# Recognizing a helical surface of integration host factor subunit alpha

A patch of hydrocarbon bordered by charged groups poses a double problem: a binder must cover the nonpolar side chains while leaving the neighbouring charges with water or a suitable partner. The site on integration host factor subunit alpha from Alphaproteobacteria was of this kind, with leucines and valines set among acidic and basic residues.

Target sequence: MASKTITRADLAGAVCRKVGLSHTESAALVELVLDEICNSLVKGEMVKLSSFATFQVRNKSERVGRNPKTGVEAPIPPRRVVTFRAANVLKKRILDTHRVKQKITLTNK

The starting design, a helical minibinder of 74 residues: GLEEELEEAERFQEQIEEEAEEVEEEEPGSVREKILRFMARLQRRGIRRARRTGDIELLRRQTSFFGGLFAWLQ

Structure prediction before any mutation:
């Protein structure tokens, strides 16, 4: 089974097919939605996409780190990270797909 | 029927435009405003297409998709 990375163009194609928008309109909408997600995260706001996932920005405070090779302690500056948490509905859909693949595999000779 | 679906879709299109105006007042030129105005144009086009073709199912899919996006932008 060939591995494929889904791109913005693939998302735009899906919108075109399922919603009935032109490719140009679909691509523009995908870009705008992604821009809004990014803008919200940059502001430190949580992004919750129902039935899909939650993106959360977490602040990590300054702390002291130690270089494992030299033992020298130095401050680790405060930083922000983005976390991804799949919705339970998505987790269940992924699990159900796995069970279907296992059933197909068991029925093959 | 068709006329009831068109009226519902038109009310939603107007709601999107009203929200776009509110967002413009608070954050002129924002991405959120651009999404809302773009959605309003696309919803209007979908209504016109459904009126011309009678394809209510396509209009319902479009309206449902924009409804989810609209709720997220709230």
């Amino acid at each position: 089974m060939a591995s494929k990375t889904i791109t913005r163009a693939d998302l735009a194609g899906a919108v075109c097919r399922k919603v009935g928008l032109s490719h140009t309109e679909s691509a523009a909408l995908v870009e705008l939605v992604l821009d809004e997600i990014c803008n919200s995260l940059v502001k430190g706001e949580m992004v919750k996409l129902s039935s899909f996932a939650t993106f959360q920005v977490r602040n990590k405070s300054e702390r002291v780190g130690r270089n494992p090779k030299t033992g020298v302690e130095a401050p680790i500056p405060p930083r922000r990270v983005v976390t991804f948490r799949a919705a339970n509905v998505l987790k269940k859909r992924i699990l159900d797909t796995h069970r279907v693949k296992q059933k197909i595999t068991l029925t093959n000779k | 029927g068709l006329e009831e679906e068109l009226e519902e879709a038109e009310r939603f299109q107007e709601q999107i435009e009203e929200e776009a105006e509110e967002v413009e007042e608070e954050e002129p030129g924002s991405v959120r405003e651009k999404i809302l105005r773009f959605m309003a144009r696309l919803q209007r086009r979908g209504i016109r297409r459904a009126r011309r073709t009678g394809d209510i199912e396509l209009l319902r899919r479009q309206t449902s998709f924009f409804g989810g996006l609209f709720a997220w932008l709230q």

The binder's second helix lay along the target from Leu21 to Glu36, and its third reached from target Lys18 to the strand bearing Val47 and Leu49. Each step applied one or two swaps to the running best. All structures, and all effects on binding, were computed rather than measured.

## Step 1: R61E

R61E, in the third helix, was predicted to impair binding. Binder Arg61 had hydrogen-bonded to the backbone of target Lys18, which glutamate only grazed, and binder Phe66 lost contact with target Leu21. A carboxylate cannot donate a hydrogen bond to a backbone carbonyl, which probably explained the loss.

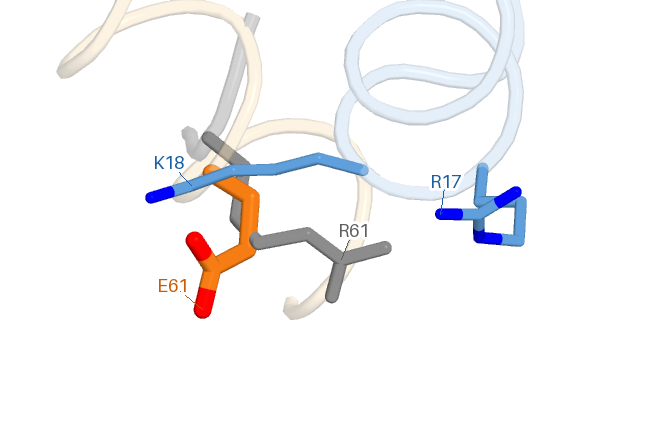
R61E beside target Arg17 and Lys18, with the old side chain gray, the new one orange and the target's residues blue. Throughout, dashed lines are the polar contacts of just the one model drawn; the description keeps to bonds found in a majority of the models.

## Step 2: E22R and F38H

With E22R and F38H, predicted binding was essentially unchanged, and the starting design was retained. Position 22, in the first helix, made no lasting target contact in either form. In the second helix, Phe38 had covered target Glu25, Ala28 and Leu29, whereas histidine met target Leu32, perhaps offsetting what it gave up.

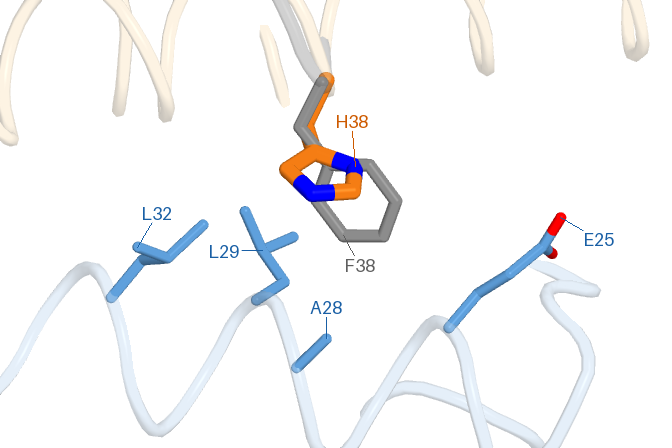
F38H with target Glu25, Ala28, Leu29 and Leu32.

## Step 3: I35S

The second-helix swap I35S gave a poorer predicted binder. Isoleucine had rested against target Leu32, Val33 and Glu36. Serine kept Leu32 and hydrogen-bonded to Glu36, but let go of Val33, and nearby binder Val31 lost its contacts too. The polar bond apparently could not repay the lost nonpolar packing.

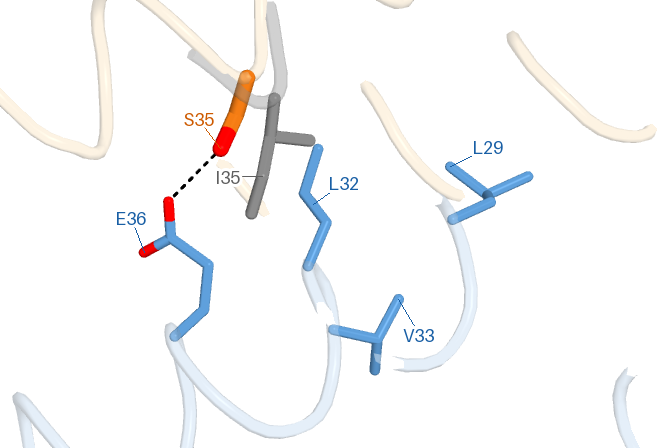
I35S with target Leu29, Leu32, Val33 and Glu36.

## Step 4: L58W and W72M

Together, L58W and W72M in the third helix sharply reduced predicted binding. Binder Trp72 had spanned target Val33, Glu36, Ile37, Val47 and Leu49; methionine reached only Leu49. The new Trp58 hydrogen-bonded to the backbone of target Val19, but losing the broad ring between helix and strand probably outweighed that gain.

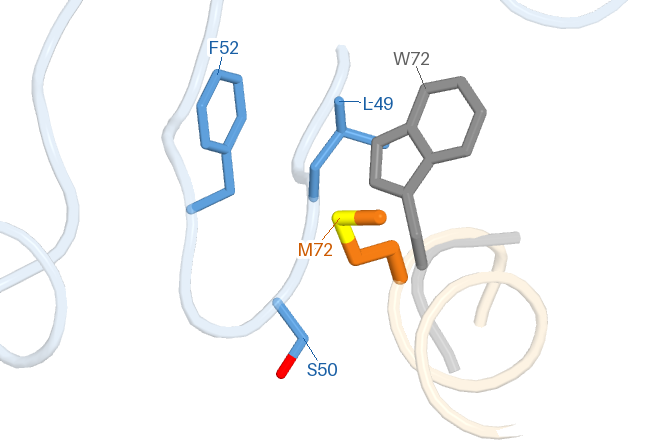
W72M with target Leu49, Ser50 and Phe52, the old binder superimposed on the new pose.

## Step 5: R61I and Q62L

R61I with Q62L was predicted to impair binding severely. Binder Arg61 had bonded to the backbone of target Lys18, and Gln62 had lain against target Val19. The variant could not be placed reliably, so any cost of removing these polar groups remained an inference.

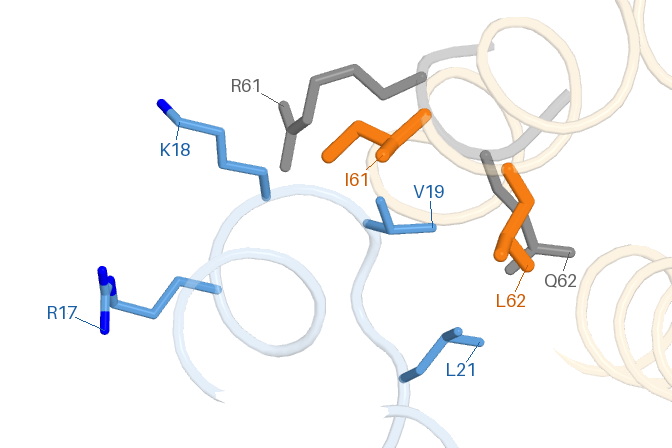
R61I and Q62L near target Arg17, Lys18, Val19 and Leu21, the variant superimposed on the earlier pose.

## Step 6: R32M

R32M alone made a far poorer predicted binder. Arg32, in the second helix, had both lain against target Glu36 and formed a salt bridge with it. Methionine offers a flexible chain without the charge, suggesting that the ion pair mattered, although the variant's position on the target was uncertain.

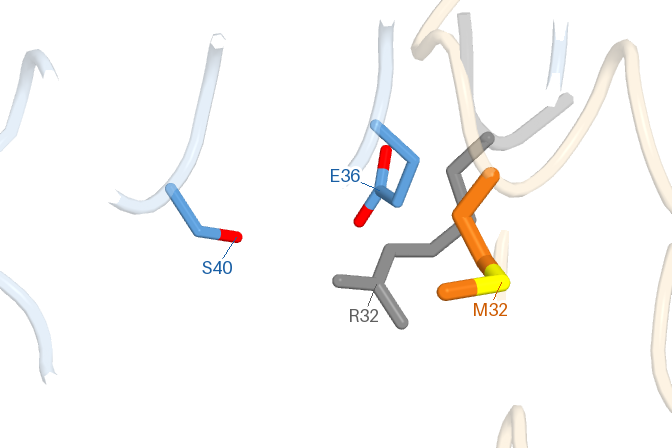
R32M with target Glu36 and Ser40.

## Step 7: Q62Y and L69F

Predicted binding fell steeply with Q62Y and L69F. These third-helix positions had contacted target Val19 and Val33, respectively. Aromatic rings may have been too bulky at one or both, but no dependable arrangement of the complex emerged to show it.

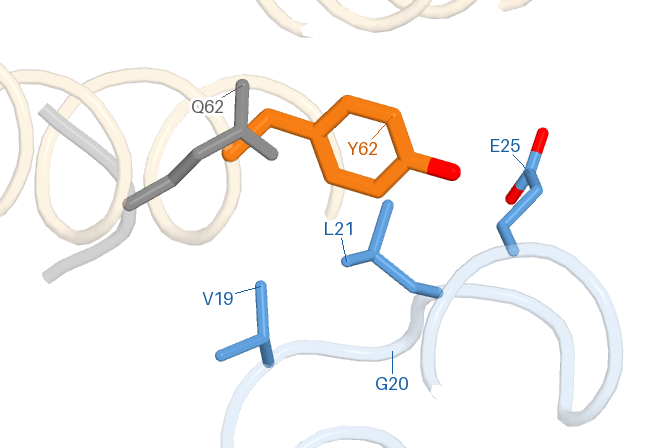
Q62Y with target Val19, Gly20, Leu21 and Glu25.

## Step 8: L42V and G68W

L42V with G68W was predicted to improve binding, and this variant became the running best. In the second helix, Val42 kept leucine's contact with target Leu21 but not with Glu25. In the third, Trp68 reached target Leu49, where glycine had offered nothing. Binder Phe38 traded target Ala28 for Leu21, while binder Phe65 and Phe66 lost target Val15 and Leu21. Added cover for the strand was a plausible source of the gain, though neither swap was tested alone.

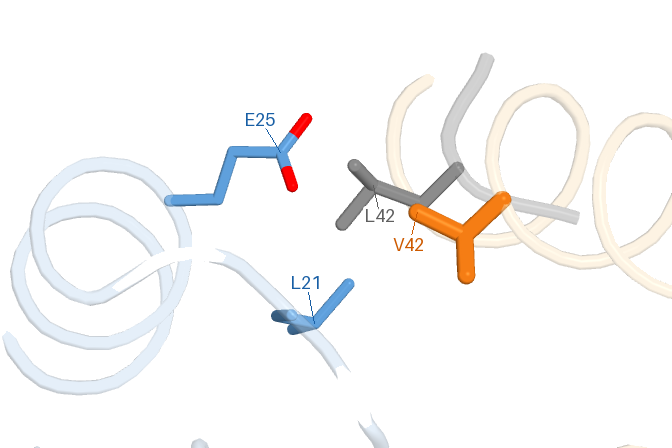
L42V with target Leu21 and Glu25.

## Step 9: I35Y and R45K

I35Y and R45K produced a much poorer predicted binder. Binder Ile35 had fitted against target Leu32, Val33 and Glu36, and binder Arg45 had paired with target Glu25. Tyrosine may have crowded the helix, or the shorter lysine paired less well; without a trustworthy model, the cause stayed open.

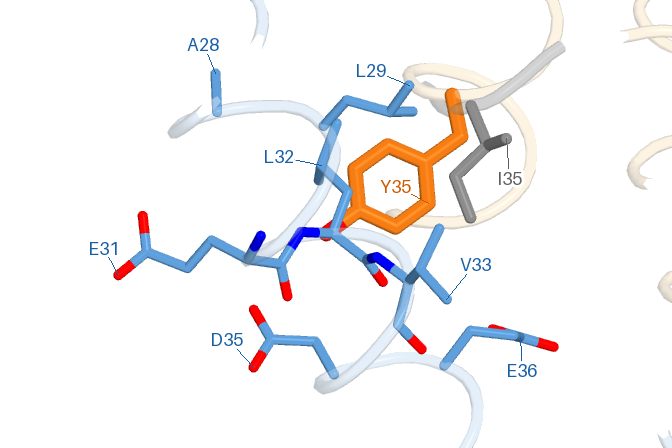
I35Y near target Leu29, Leu32, Val33 and Glu36, the variant superimposed on the earlier pose.

## Step 10: V42L and L69M

The reversal V42L, combined with L69M, reduced predicted binding. Binder Leu42 regained target Glu25, while position 69 exchanged target Val33 for Leu29. Other contacts shifted as well, with binder Lys34 leaving target Leu32 and binder Phe38 leaving target Leu21. Either swap could have been responsible.

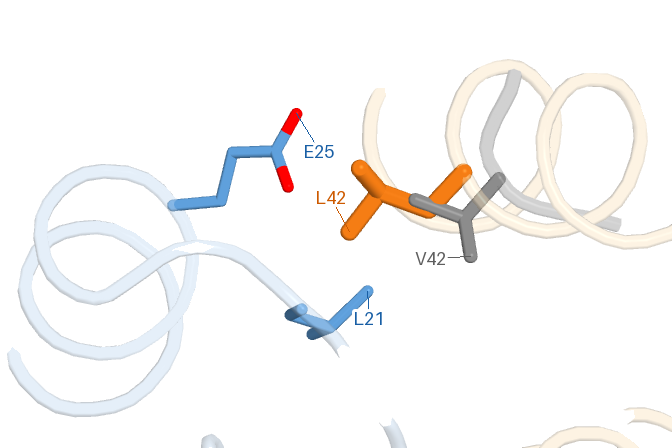
V42L with target Leu21 and Glu25.

## Step 11: E27K and R32F

E27K with R32F was predicted to impair binding greatly. Binder Phe32 made a backbone hydrogen bond to target Glu36 but could not replace the salt bridge. Lys27, in a binder loop previously without steady contact, brought positive charge near target Lys43. Both swaps probably worsened the electrostatic match.

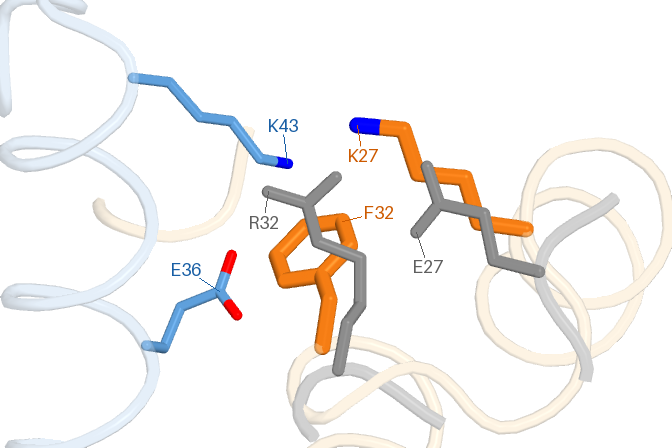
R32F and E27K with target Glu36 and Lys43.

## Step 12: Q43R

Predicted binding was reduced by Q43R in the second helix. Neither side chain engaged the target persistently. Binder Ile35 and Leu69 both lost target Val33, while binder Phe66 regained target Leu21. The contacts did not reveal how the swap caused these shifts.

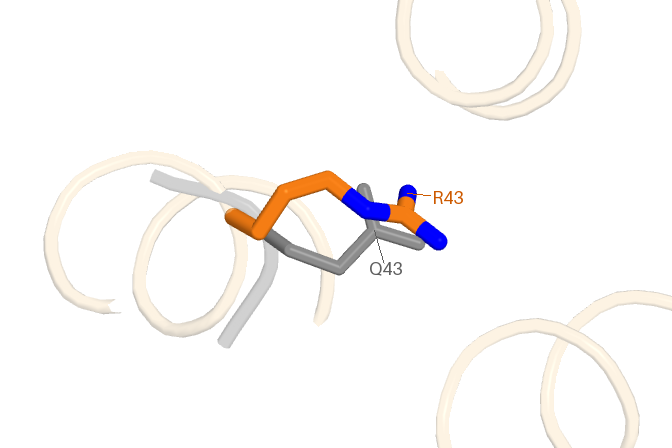
Q43R, with no target residue near enough to be drawn.

## Step 13: V31E and W72I

The variant carrying V31E and W72I was a far poorer predicted binder. Binder Val31 had touched target Leu32, Asp35 and Glu36; glutamate kept Leu32 but set a negative charge beside Asp35. Binder Ile72, like methionine earlier, held only target Leu49. Repulsion and lost coverage may both have contributed.

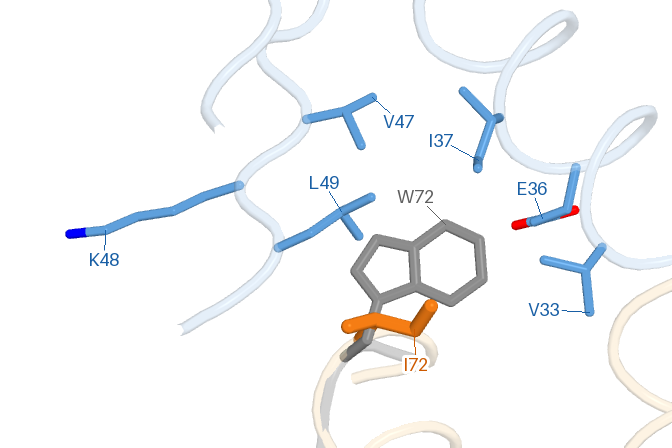
W72I with target Val33, Glu36, Ile37, Val47 and Leu49.

## Step 14: I35V and Q62A

I35V and Q62A greatly reduced predicted binding. Both shortened side chains that had met the target: binder Ile35 around target Val33, and binder Gln62 at target Val19, where it had also bonded to the backbone in the running best. Smaller residues plausibly left gaps, though the variant found no convincing placement.

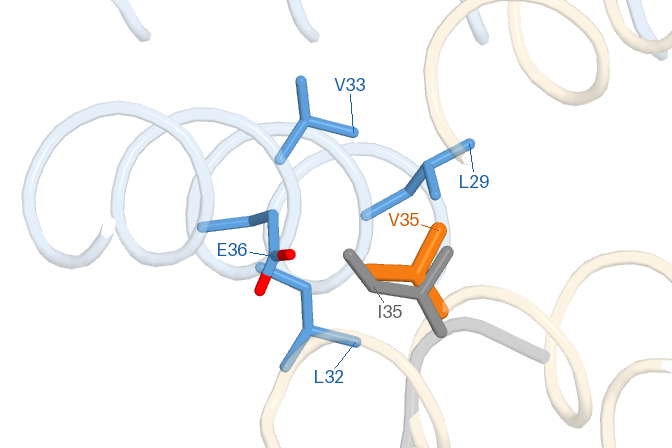
I35V with target Leu29, Leu32, Val33 and Glu36.

## Step 15: R32I and L73M

R32I with L73M was predicted to impair binding strongly. Binder Ile32 still touched target Glu36, but without a salt bridge. Met73 lost leucine's marginal contact with that glutamate, and binder Trp68 parted from target Leu49. As in the other Arg32 variants, the missing charge was a likely cause.

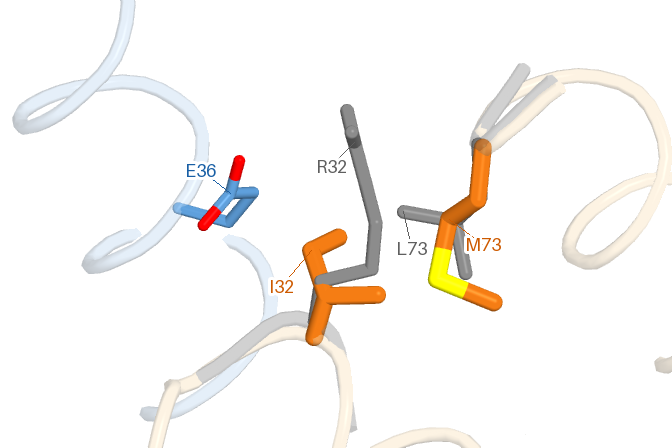
R32I and L73M with target Glu36.

## Step 16: E27R and R61D

A far poorer predicted binder resulted from E27R and R61D. Binder Arg27 approached the like charge of target Lys43, and Asp61 merely brushed target Lys18, without arginine's hydrogen bond to its backbone. The pair seemed to repeat the liabilities of steps 11 and 1.

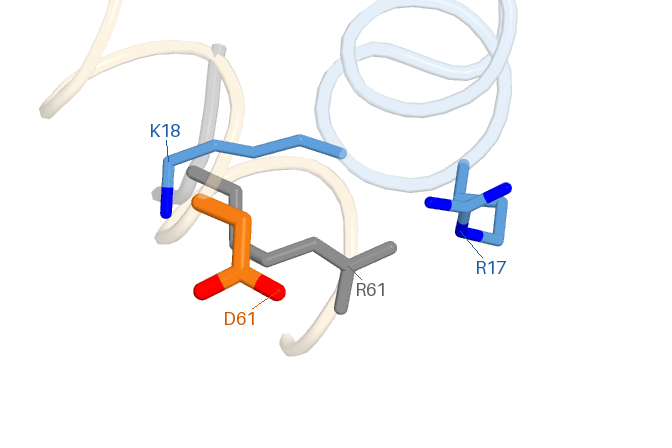
R61D with target Arg17 and Lys18.

## Step 17: K34Q

K34Q, in the second helix, improved predicted binding and was carried forward. Glutamine lay against target Leu32 just as lysine had, while binder Leu69 moved from target Val33 to Leu29. A neutral amide may have been easier to hold beside a leucine, but the contacts offered no clear explanation.

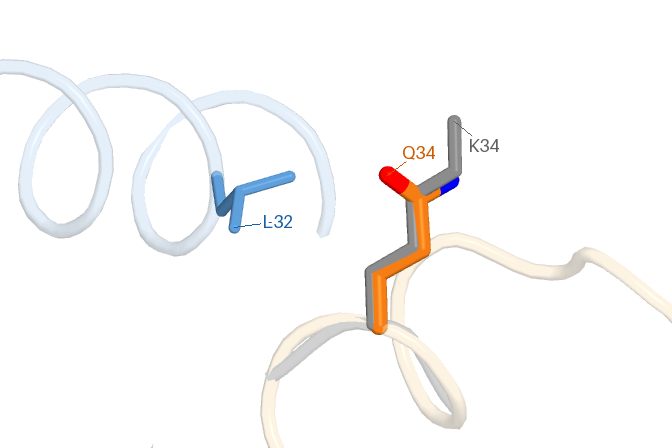
K34Q with target Leu32.

## Step 18: F12L and I35L

F12L with I35L gave a better predicted binder, which became the running best. Position 12, in the first helix, had no steady target contact before or after. Binder Leu35 kept target Leu32 and Val33 but released Glu36. Binder Phe38 took over from Gln34 against target Leu32, and binder Leu69 returned from target Leu29 to Val33. The nonpolar surfaces may have fitted better, though an indirect effect of F12L could not be excluded.

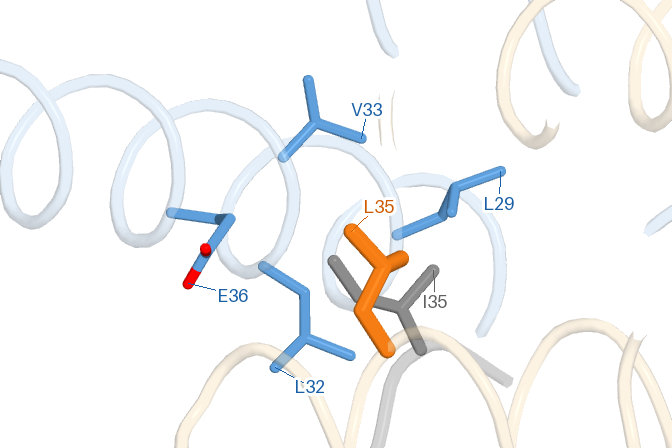
I35L with target Leu29, Leu32, Val33 and Glu36.

## Step 19: R61W and W72Y

R61W and W72Y reduced predicted binding by a wide margin. They removed the arginine bonded to the backbone of target Lys18 and shrank the ring lying between target Val33 and Leu49. The modelled complex was too uncertain to show what either replacement did.

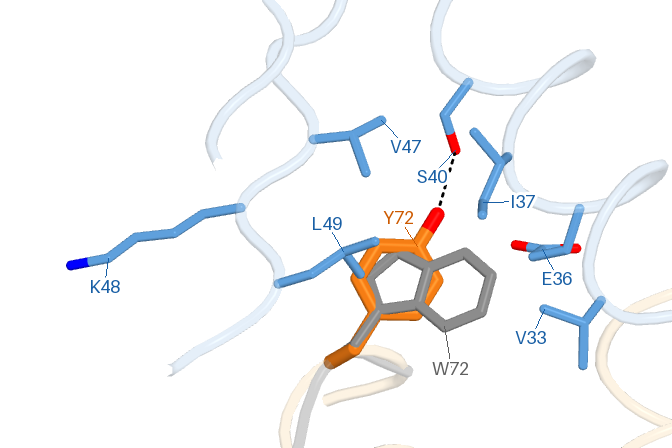
W72Y with target Val33, Glu36, Ile37, Val47 and Leu49.

## The resulting design and what the site favored

The overall best came from step 18. Carrying F12L, K34Q, I35L, L42V and G68W, it was a far better predicted binder than the start, with a confidently modelled interface.

Final sequence: GLEEELEEAERLQEQIEEEAEEVEEEEPGSVREQLLRFMARVQRRGIRRARRTGDIELLRRQTSFFGWLFAWLQ

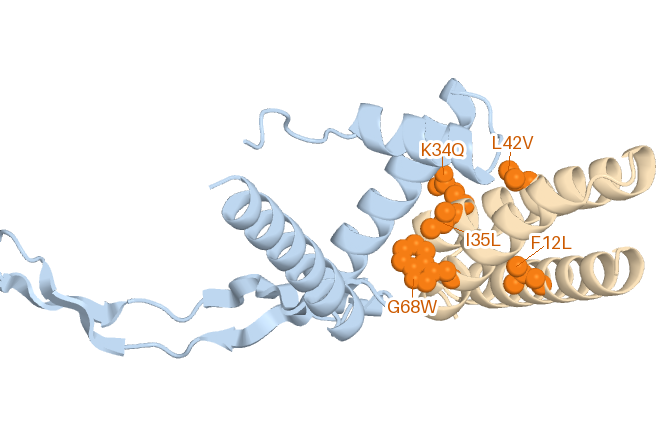
The whole final complex, with the target pale blue, the binder pale orange and the side chains that differ from the start as orange spheres.

The predictions favored a nonpolar centre of well-matched side chains. Binder Leu35 and Leu69 met target Val33, binder Phe38 and Phe65 shared target Leu29, and binder Val42 covered target Leu21. Large aromatics suited the strand end: binder Trp72 bridged helix and strand, while Trp68 lay against target Leu49 and, in the final model, hydrogen-bonded to target Ser50.

Around that centre, they favored complementary polar groups. Binder Arg32, Arg45 and Glu27 formed salt bridges with target Glu36, Glu25 and Lys43, respectively, and binder Arg61 bonded to the backbone of target Lys18. Single swaps gave the clearest support for arginine at binder positions 32 and 61, a hydrophobic residue over serine at 35, and glutamine over lysine at 34.

Evidence from paired swaps was less direct, but the predictions disfavored shrinking binder Trp72, replacing Gln62, using valine or tyrosine at position 35, and placing like charges beside target Asp35 or Lys43.